# Reading a nanobody interface on a response regulator, one mutant at a time

The target is a response regulator from *Lysobacter*, possibly just one domain of it. Response regulators are the receiving half of bacterial two-component signalling.

Target sequence: MRLLIVEDELPLAEVMAAGLEASGYHVWHTDNVSHAIALADEHRFDCAVLDVELGQQSGCEVADHLVAIKLPFFFATGAGDGAIPARLAAYSVLAKPFTLAKLVSFIERIATPQ

The binder is a nanobody of 122 residues, numbered straight along the chain rather than by an antibody scheme.

Starting design: QVQLQESGGGLVQAGGSLRLSCAASGTTFTFILMGWYRQAPGKEREFVATITLVGRTNYADSVKGRFTISRDNAKNTVYLQMNSLKPEDTAVYYCAVATPEAPIGSGGYFYWGQGTQVTVSS

Computed backbone of the complex, before any changes:
Amino acid sequence: MRLLIVEDELPLAEVMAAGLEASGYHVWHTDNVSHAIALADEHRFDCAVLDVELGQQSGCEVADHLVAIKLPFFFATGAGDGAIPARLAAYSVLAKPFTLAKLVSFIERIATPQ
Amino acid sequence: QVQLQESGGGLVQAGGSLRLSCAASGTTFTFILMGWYRQAPGKEREFVATITLVGRTNYADSVKGRFTISRDNAKNTVYLQMNSLKPEDTAVYYCAVATPEAPIGSGGYFYWGQGTQVTVSS
């Protein structure tokens, strides 16, 4: 299963990637909107995990693109609310902090196996 | 509970080498990520290198080509071979490890060593 992680905090992104890799996933990660969109267009991912806050950018811009190409995703964000616009309110949110087990359970529920 | 035992720090002349070691023990955990961070006086702790359980490595740009991280999974030990050392590498080096049970995203996803001083003289 191929996963895209969009997260601008490098230590966090690396822990997530390492844990998912140890769980048998193939993982790509990036810290910005334009690279995330490029990766999603160039590769076949089964699921994406999006941080809402990407420095001065928003993961919601990535989400809008993923909706358009029908790539399953969910948000992983702190405090969870307020920053997600109404057009994206129906998509799942995993609140920080979370365990690797919880992350895997969200992926398995939401992903479309290839 | 995880216990970290660091070793290998010290004083070295510029251009020299050191090898850091960190043995992780305590409970029966899988260490999905092991690595090294460093903190120079008056600066924030910064990333140096990490290695995953399957051997995938990541390095800070400032150390690429000079530092090599490796791990021995049977001993739960991570190593940092530091070559071509520069005065700018002077810092306390901290071992960092992560387990599958650690809460991700709270700032508490690493267990940290006590640190070992590396001093590179001109």

Everything below, structures and effects alike, was computed by a structural model; the effects are likely, but nobody has verified them at the bench.

In the starting pose, the nanobody sat on a helix running from P11 to A22 of the target, and on the nearby stretch from K96 to L100. Its CDR3 covered the greasy part: I104 packed against the target's L12, V15, F98 and L100 and paired backbone to backbone with F98, while Y109 lay on P11, L12 and V15. A98 and F110 also touched V15, and S106 met P97. CDR1 placed I32 on G19 and L33 on E14, V15 and A18. In CDR2, R56 formed salt bridges with E14 and E21, T52 hydrogen-bonded to E21, and V54 rested on E21.

Each mutant below was built on the best design so far.

## 1. P100L/I104S

Here is the call for P100L/I104S: predicted binding is down. P100 had only grazed the target's L100; its leucine replacement packed on V15, M16, F98, T99 and L100. But I104 had been a central hydrophobic contact, and S104 held nothing steadily. The pose moved, and T52 lost its hydrogen bond to E21. The new leucine's contacts probably did not repay the loss of isoleucine's. The starting design remained the best.

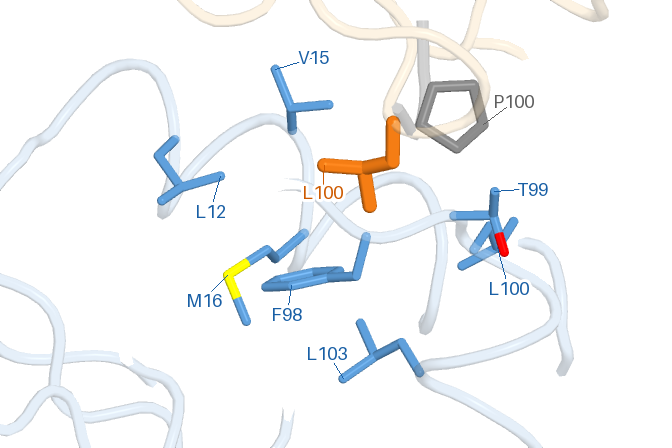
P100L in close-up, with the old side chain gray, the new one orange and target residues such as V15, M16, F98 and L100 blue; the old binder is laid onto the new pose. Here and below, any dashes link polar atoms that lie close in one sampled model; only those that persist from model to model count as bonds in the text.

## 2. G105S/S106Y

In silico, G105S/S106Y should lower affinity for the target. S105 settled on the target's P97, which G105 had only approached. Y106 gave up P97 and lay on K96 instead, while Y109 gained contact with E9. On paper that is a fair exchange, so the contacts do not explain the drop. Neither substitution was kept.

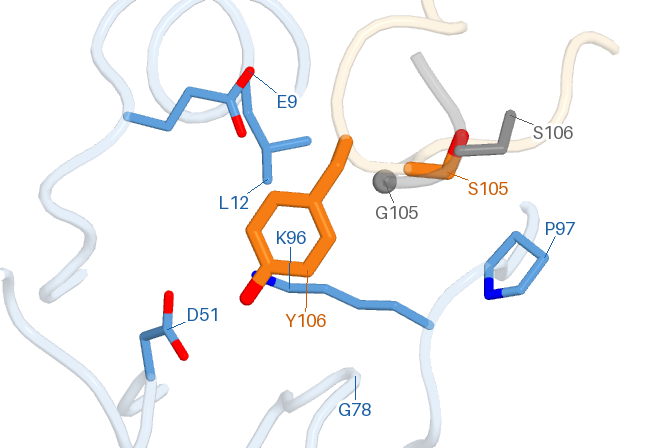
G105S and S106Y near E9, K96 and P97 of the target.

## 3. I32N/A98Y/F110D

Relative to the best design so far, I32N/A98Y/F110D seems to disfavor complex formation strongly, according to the model. I32 had packed on the target's G19, and A98 and F110 on V15. The mutant could not be placed reliably, so its new contacts are unknown. A likely problem is polarity: asparagine and a charged aspartate replaced two hydrophobic side chains facing a mostly nonpolar surface. The starting design stayed in front.

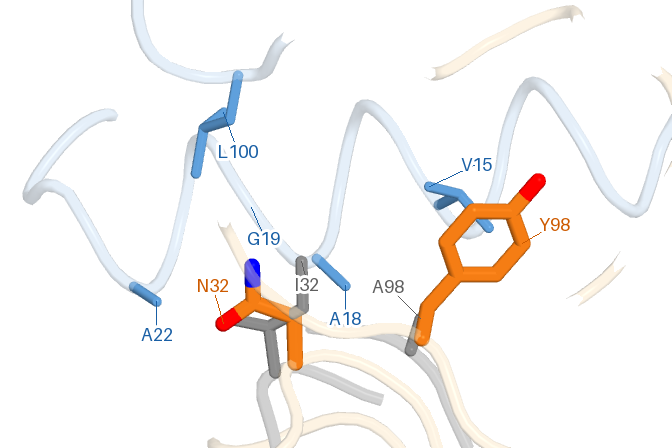
I32N and A98Y near V15, A18, G19 and L100 of the target.

## 4. L33W/N58H

Variant L33W/N58H is annotated as strongly affinity-lowering, again a prediction. L33 had packed on the target's E14, V15 and A18. W33 gained a hydrogen bond to E14 but lost V15, and around it T52 lost its bond to E21, V54 its contact there, and R56 its salt bridge with E14. H58, like N58 before it, stayed at the margin of E14. The bulky tryptophan may have disturbed its CDR2 neighbors. The mutant was dropped.

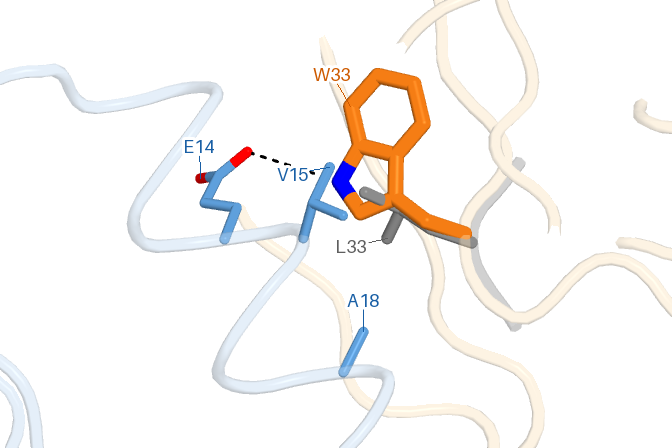
L33W beside E14, V15 and A18 of the target.

## 5. L33P/R56M/Y109I

With L33P/R56M/Y109I, the modelled binder held the target far less firmly. The substitutions touched three anchors: L33 on the helix, R56 in its salt bridges with E14 and E21, and Y109 on P11, L12 and V15. No dependable pose emerged. Methionine carries no charge, so it cannot replace arginine's pairing with two acids, a plausible part of the loss. The best design so far did not change.

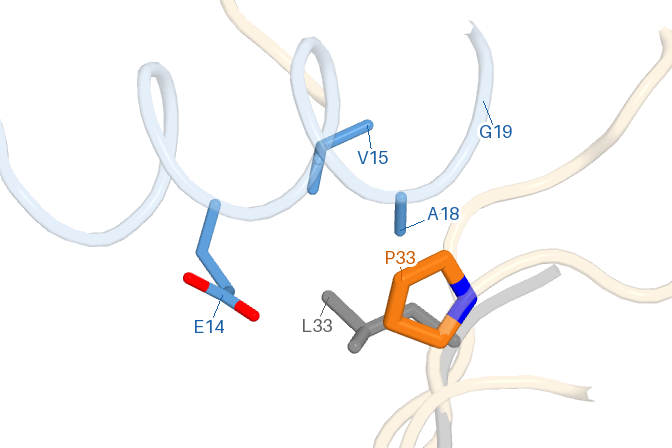
L33P near E14, V15, A18 and G19 of the target, with the mutant laid onto the earlier design's pose.

## 6. R56W/I104R/Y109I

The thing to know about R56W/I104R/Y109I is that it is predicted to weaken the interaction with the target greatly. R56 had paired with E14 and E21, I104 had sat among L12, V15, F98 and L100, and Y109 had covered P11, L12 and V15. The model gave no trustworthy placement for the mutant. The swap probably misplaced charge, removing it opposite the acids and adding it among hydrophobic residues. None of the three was carried forward.

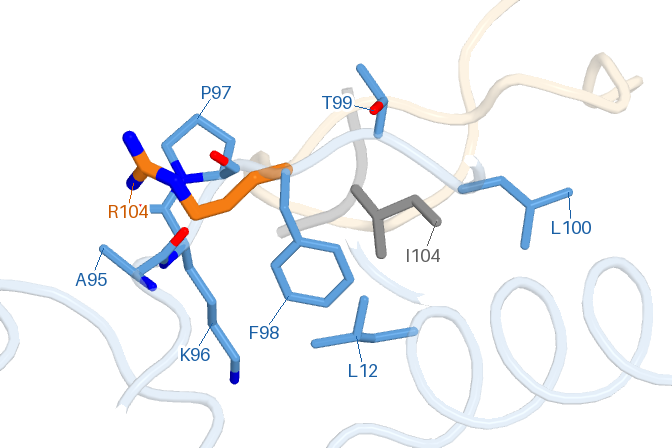
I104R near L12, F98 and L100 of the target, with the mutant laid onto the earlier design's pose.

## 7. I104H/Y109F

Here is the call for I104H/Y109F: binding is expected to be well down. Both positions faced the target's L12 and V15, with I104 also reaching F98 and L100, and Y109 reaching P11. The mutant's pose was too uncertain to read. Histidine is more polar than isoleucine and probably suited that greasy setting poorly; Y109F, which only removes a hydroxyl, cannot be judged separately. The starting design held its place.

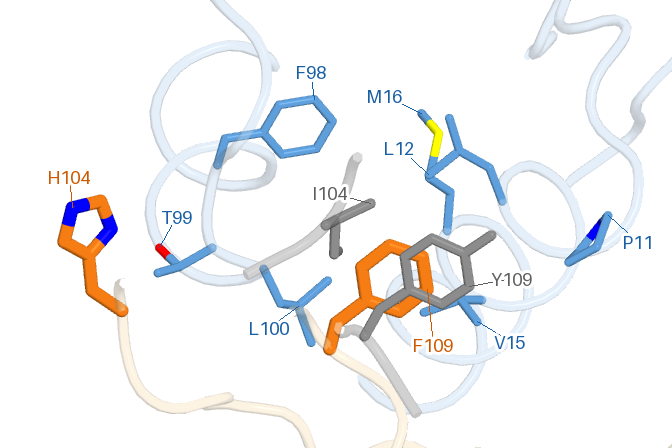
Y109F and I104H near P11, L12, V15 and F98 of the target, with the mutant laid onto the earlier design's pose.

## 8. L33I/R56S

In silico, L33I/R56S should lower affinity for the target. I33 kept contact with E14 but lost V15 and A18. S56 made no lasting contact, so both salt bridges, to E14 and E21, were gone, and I104 also came away from V15. Losing the charge pairing is a reasonable explanation, though the weaker packing of I33 may share the blame. Neither substitution was retained.

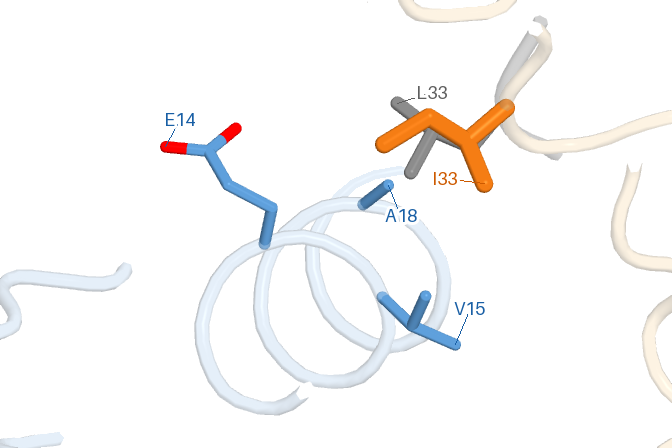
L33I beside E14, V15 and A18 of the target.

## 9. L33Y/E101Y

Relative to the best design so far, L33Y/E101Y seems, in the model, to disfavor complex formation with the target by a wide margin. L33 had lain on E14, V15 and A18; E101 had come only marginally close to T99. The mutant lacked a reliable pose. Tyrosine is larger and more polar than leucine, and may not have fitted the same spot on the helix. The mutant was set aside.

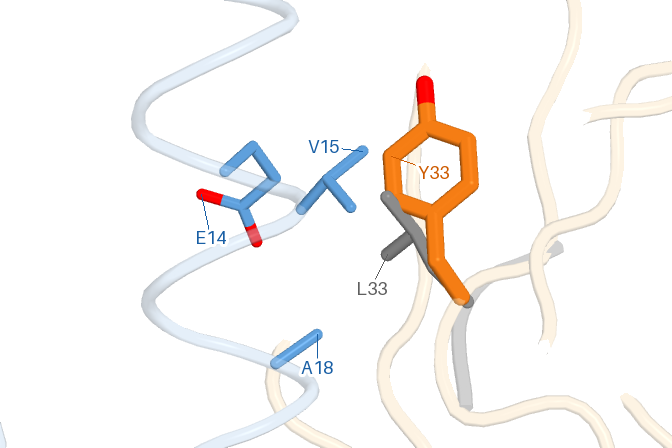
L33Y near E14, V15 and A18 of the target, with the mutant laid onto the earlier design's pose.

## 10. P103I/G105T/S106N

Variant P103I/G105T/S106N is annotated as affinity-lowering by prediction. I103 stayed at the fringe of P97 and F98, much as P103 had, now also nearing T99. T105 remained only marginally near P97, and N106 lost the packing on P97 that S106 had provided. I32 shifted from G19 to A18. The lost P97 contact may have contributed, but these are small changes. The starting design was still the one to build on.

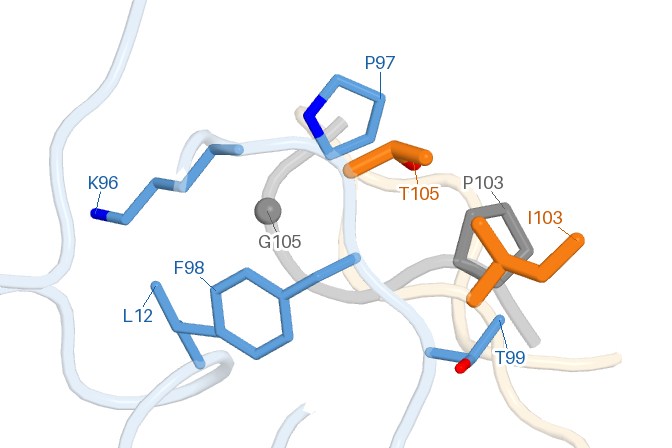
P103I and G105T near L12, K96, P97 and F98 of the target.

## 11. S106I/F110W

With S106I/F110W, the binder held the target much less firmly in the prediction. Yet I106 still packed on P97 and W110 still packed on V15. T50 gained a hydrogen bond to E14 and P100 a contact with the target's L100, while R56 lost its salt bridge with E14. That lost charge pair may be part of the answer, but the contacts do not account for so large a drop. Both substitutions were discarded.

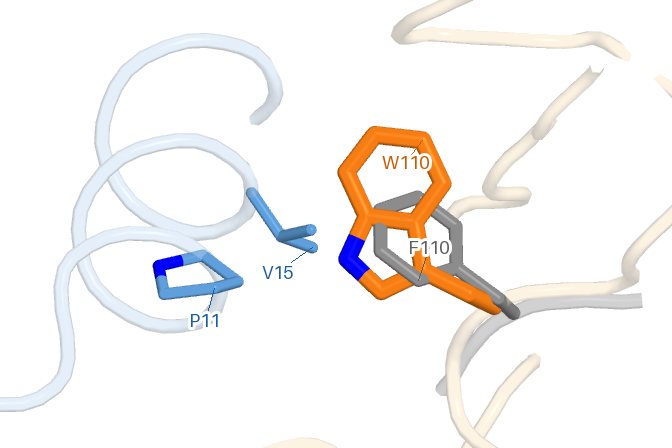
F110W beside P11 and V15 of the target.

## 12. I32S/R56N/E101H

The thing to know about I32S/R56N/E101H is that it is computed to weaken the interaction with the target severely. I32 had packed on G19, R56 had bridged E14 and E21, and E101 had hovered near T99. No firm pose was found for the mutant. Asparagine is neutral and serine is small and polar, so the binder probably lost both a charge pair and some hydrophobic contact. The starting design carried on.

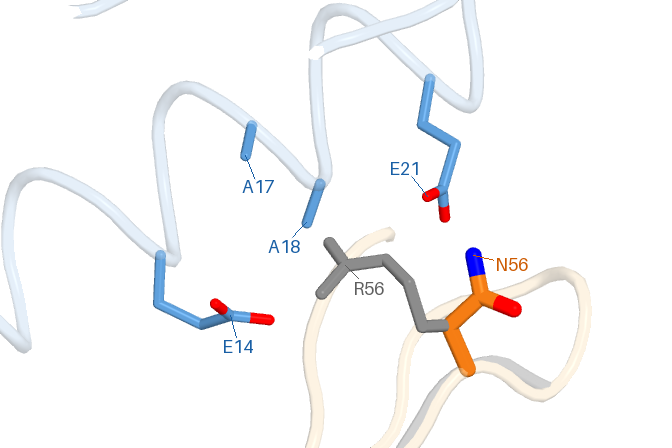
R56N near E14, A18 and E21 of the target, with the mutant laid onto the earlier design's pose.

## 13. S106H/Y109F

Here is the call for S106H/Y109F: predicted binding is down. H106 still packed on P97, and F109 still covered P11, L12 and V15, just as S106 and Y109 had. The listed contacts therefore do not explain the result, and the two substitutions cannot be told apart. The starting design remained the reference.

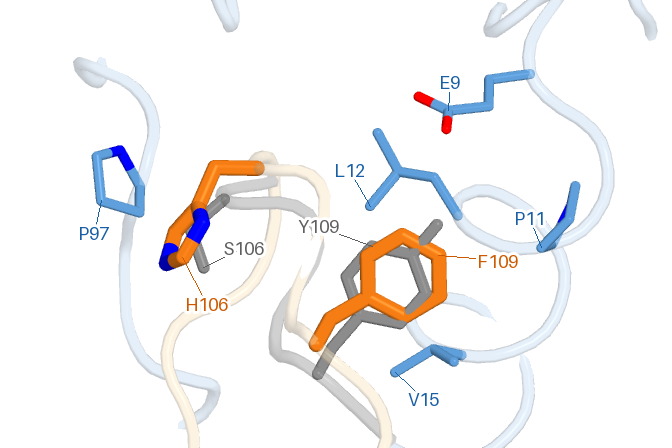
Y109F and S106H near P11, L12, V15 and P97 of the target.

## 14. P100L/G105S

In silico, P100L/G105S should raise affinity for the target. The binder's new L100 packed on the target's own L100, which P100 had only skimmed, and S105 settled on P97. Elsewhere I32 added A18, S106 hydrogen-bonded to K96, and the backbone of G107 hydrogen-bonded to E9. The added hydrophobic and polar contacts plausibly worked together, with I104 still in place. Both substitutions were carried forward in the new best design.

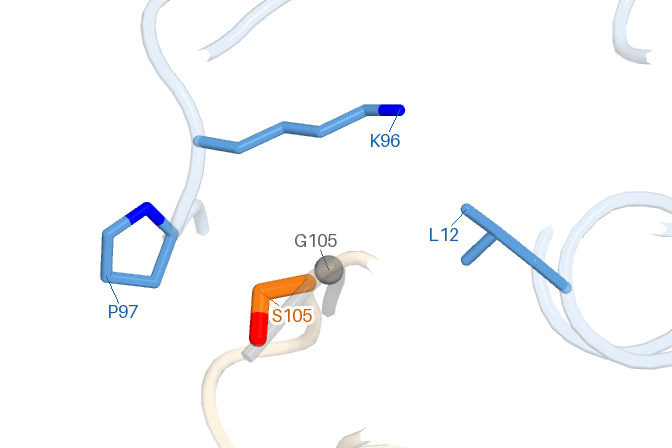
G105S near L12, K96 and P97 of the target.

## 15. F29E/I104S

Relative to the best design so far, F29E/I104S seems, by prediction, to disfavor complex formation with the target strongly. Position 29 had no steady contact before or after. S104 lost I104's packing on L12, V15 and F98 and its backbone pairing with F98. The pose shifted: L100 gained V15 and V54 gained A22, but T52 lost E21. Losing isoleucine's hydrophobic contact probably hurt. The P100L/G105S design stayed best.

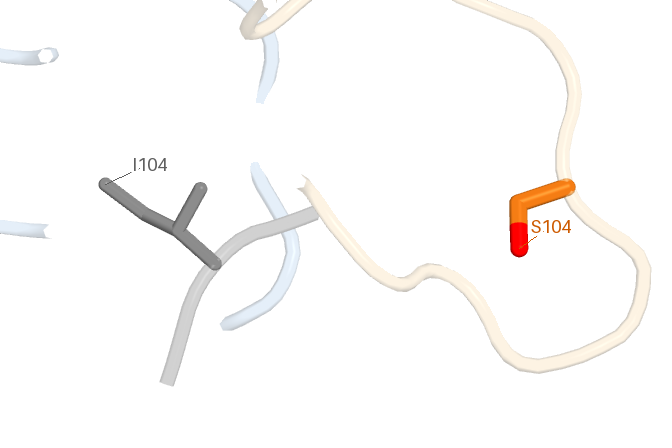
I104S with the old binder laid onto the new pose; no target residue is close enough to be drawn.

## 16. P103I/I104S

Variant P103I/I104S is annotated as affinity-enhancing, as a prediction. P103 had touched T99; I103 packed on P11, L12 and V15. S104 kept L12 and F98, and its side chain hydrogen-bonded to the backbone of F98. The pose moved again, with I32 reaching V15 and the target's L100, F29 reaching T99, and T52 losing E21. I103 probably supplied hydrophobic contact that I104 had given. Both substitutions joined the new best design.

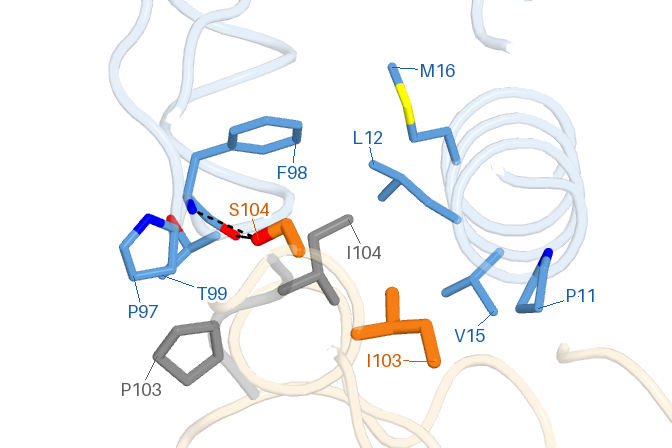
I104S and P103I near P11, L12, V15 and F98 of the target.

## 17. V54Q/L100W

With V54Q/L100W, the modelled binder held the target far less firmly. Q54 still packed on A22, but W100 kept only the target's L100, where the binder's L100 had also touched V15, M16, F98, T99 and L103. The pose shifted; L33 regained E14 and A18 and N58 hydrogen-bonded to E14, while L53 lost A22. Tryptophan was probably too bulky for leucine's place. The P103I/I104S design was kept.

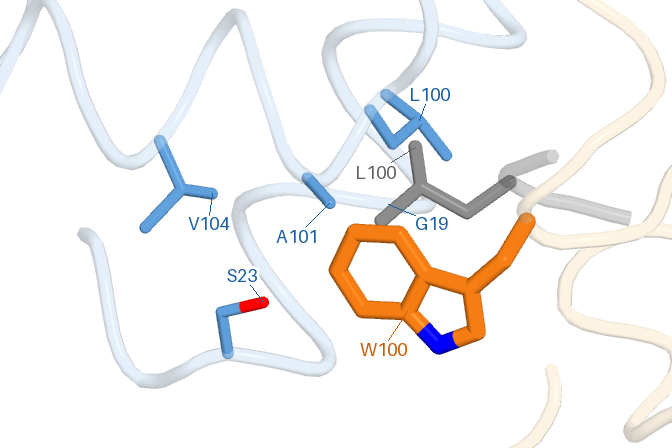
L100W near G19, S23, L100 and V104 of the target, with the old binder laid onto the new pose.

## 18. L53N/E101S

The thing to know about L53N/E101S is that it is predicted to weaken the interaction with the target drastically. L53 had packed on A22, and E101 had paired backbone to backbone with F98. The mutant's pose could not be trusted, so what became of either contact is unknown. Polar asparagine would be a poorer partner for alanine than leucine, which may have contributed. Neither substitution was adopted.

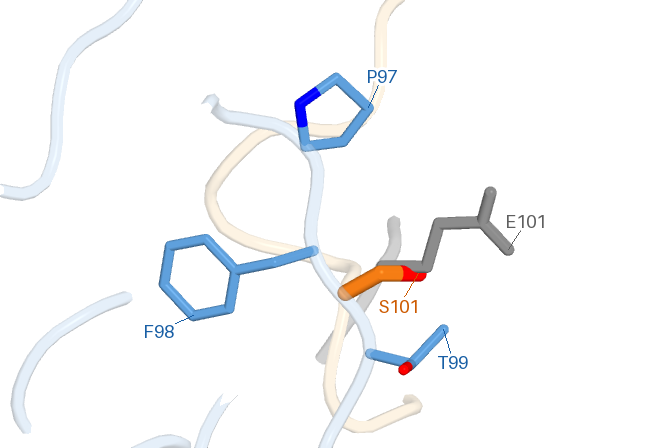
E101S near P97, F98 and T99 of the target, with the mutant laid onto the earlier design's pose.

## 19. F29E/V54A/F110Y

Here is the call for F29E/V54A/F110Y: predicted binding is up. E29 still packed on T99 and A54 still packed on A22, as F29 and V54 had. Y110 came marginally near P11, where F110 had no steady contact. So little changed at the interface that the contacts do not explain the gain, and no one substitution can claim it. All three were carried forward.

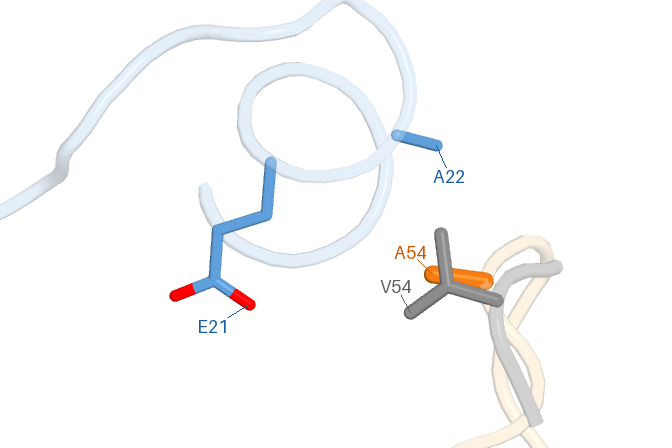
V54A beside E21 and A22 of the target.

## The design that came out on top

This last mutant was the best overall, and its predicted binding is far stronger than the starting design's. It combines F29E, V54A, P100L, P103I, I104S, G105S and F110Y.

Final design: QVQLQESGGGLVQAGGSLRLSCAASGTTETFILMGWYRQAPGKEREFVATITLAGRTNYADSVKGRFTISRDNAKNTVYLQMNSLKPEDTAVYYCAVATLEAISSSGGYYYWGQGTQVTVSS

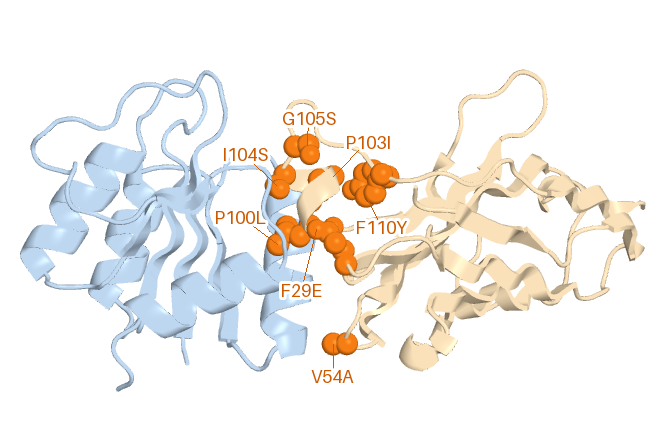
The whole final complex, with the target pale blue, the binder pale orange and the side chains that differ from the start shown as orange spheres.

## What this target wants from a binder

The predictions favor a hydrophobic CDR3 core over the target's L12, V15, F98 and L100. Leucine at 100 appears in every improved design, and I103 covers P11, L12 and V15 in the final one. Context matters, though: each substitution also appeared in a losing mutant. Tryptophan at 100 came with a large predicted loss.

Position 104 depends on its neighbors. Serine there did well only alongside I103, with its side chain hydrogen-bonded to F98's backbone. Arginine and histidine appeared only in losing mutants.

On the helix, the predictions favor keeping I32 and L33 as hydrophobic side chains of their present size, and L53 against A22. Every replacement tried there lost, though always in company. R56 should stay positively charged to face E21; each neutral substitute came in a losing mutant. E101 is also best left alone, since its backbone pairs with F98.

Small residues seem adequate at two spots: A54 against A22, and S105 near P97. Serine at 106 outlasted tyrosine, asparagine, isoleucine and histidine, though none was tested alone. At 110, tyrosine was accepted while aspartate and tryptophan came with large losses. Above all, avoid putting polar or charged groups into the greasy center unless a neighbor restores the packing.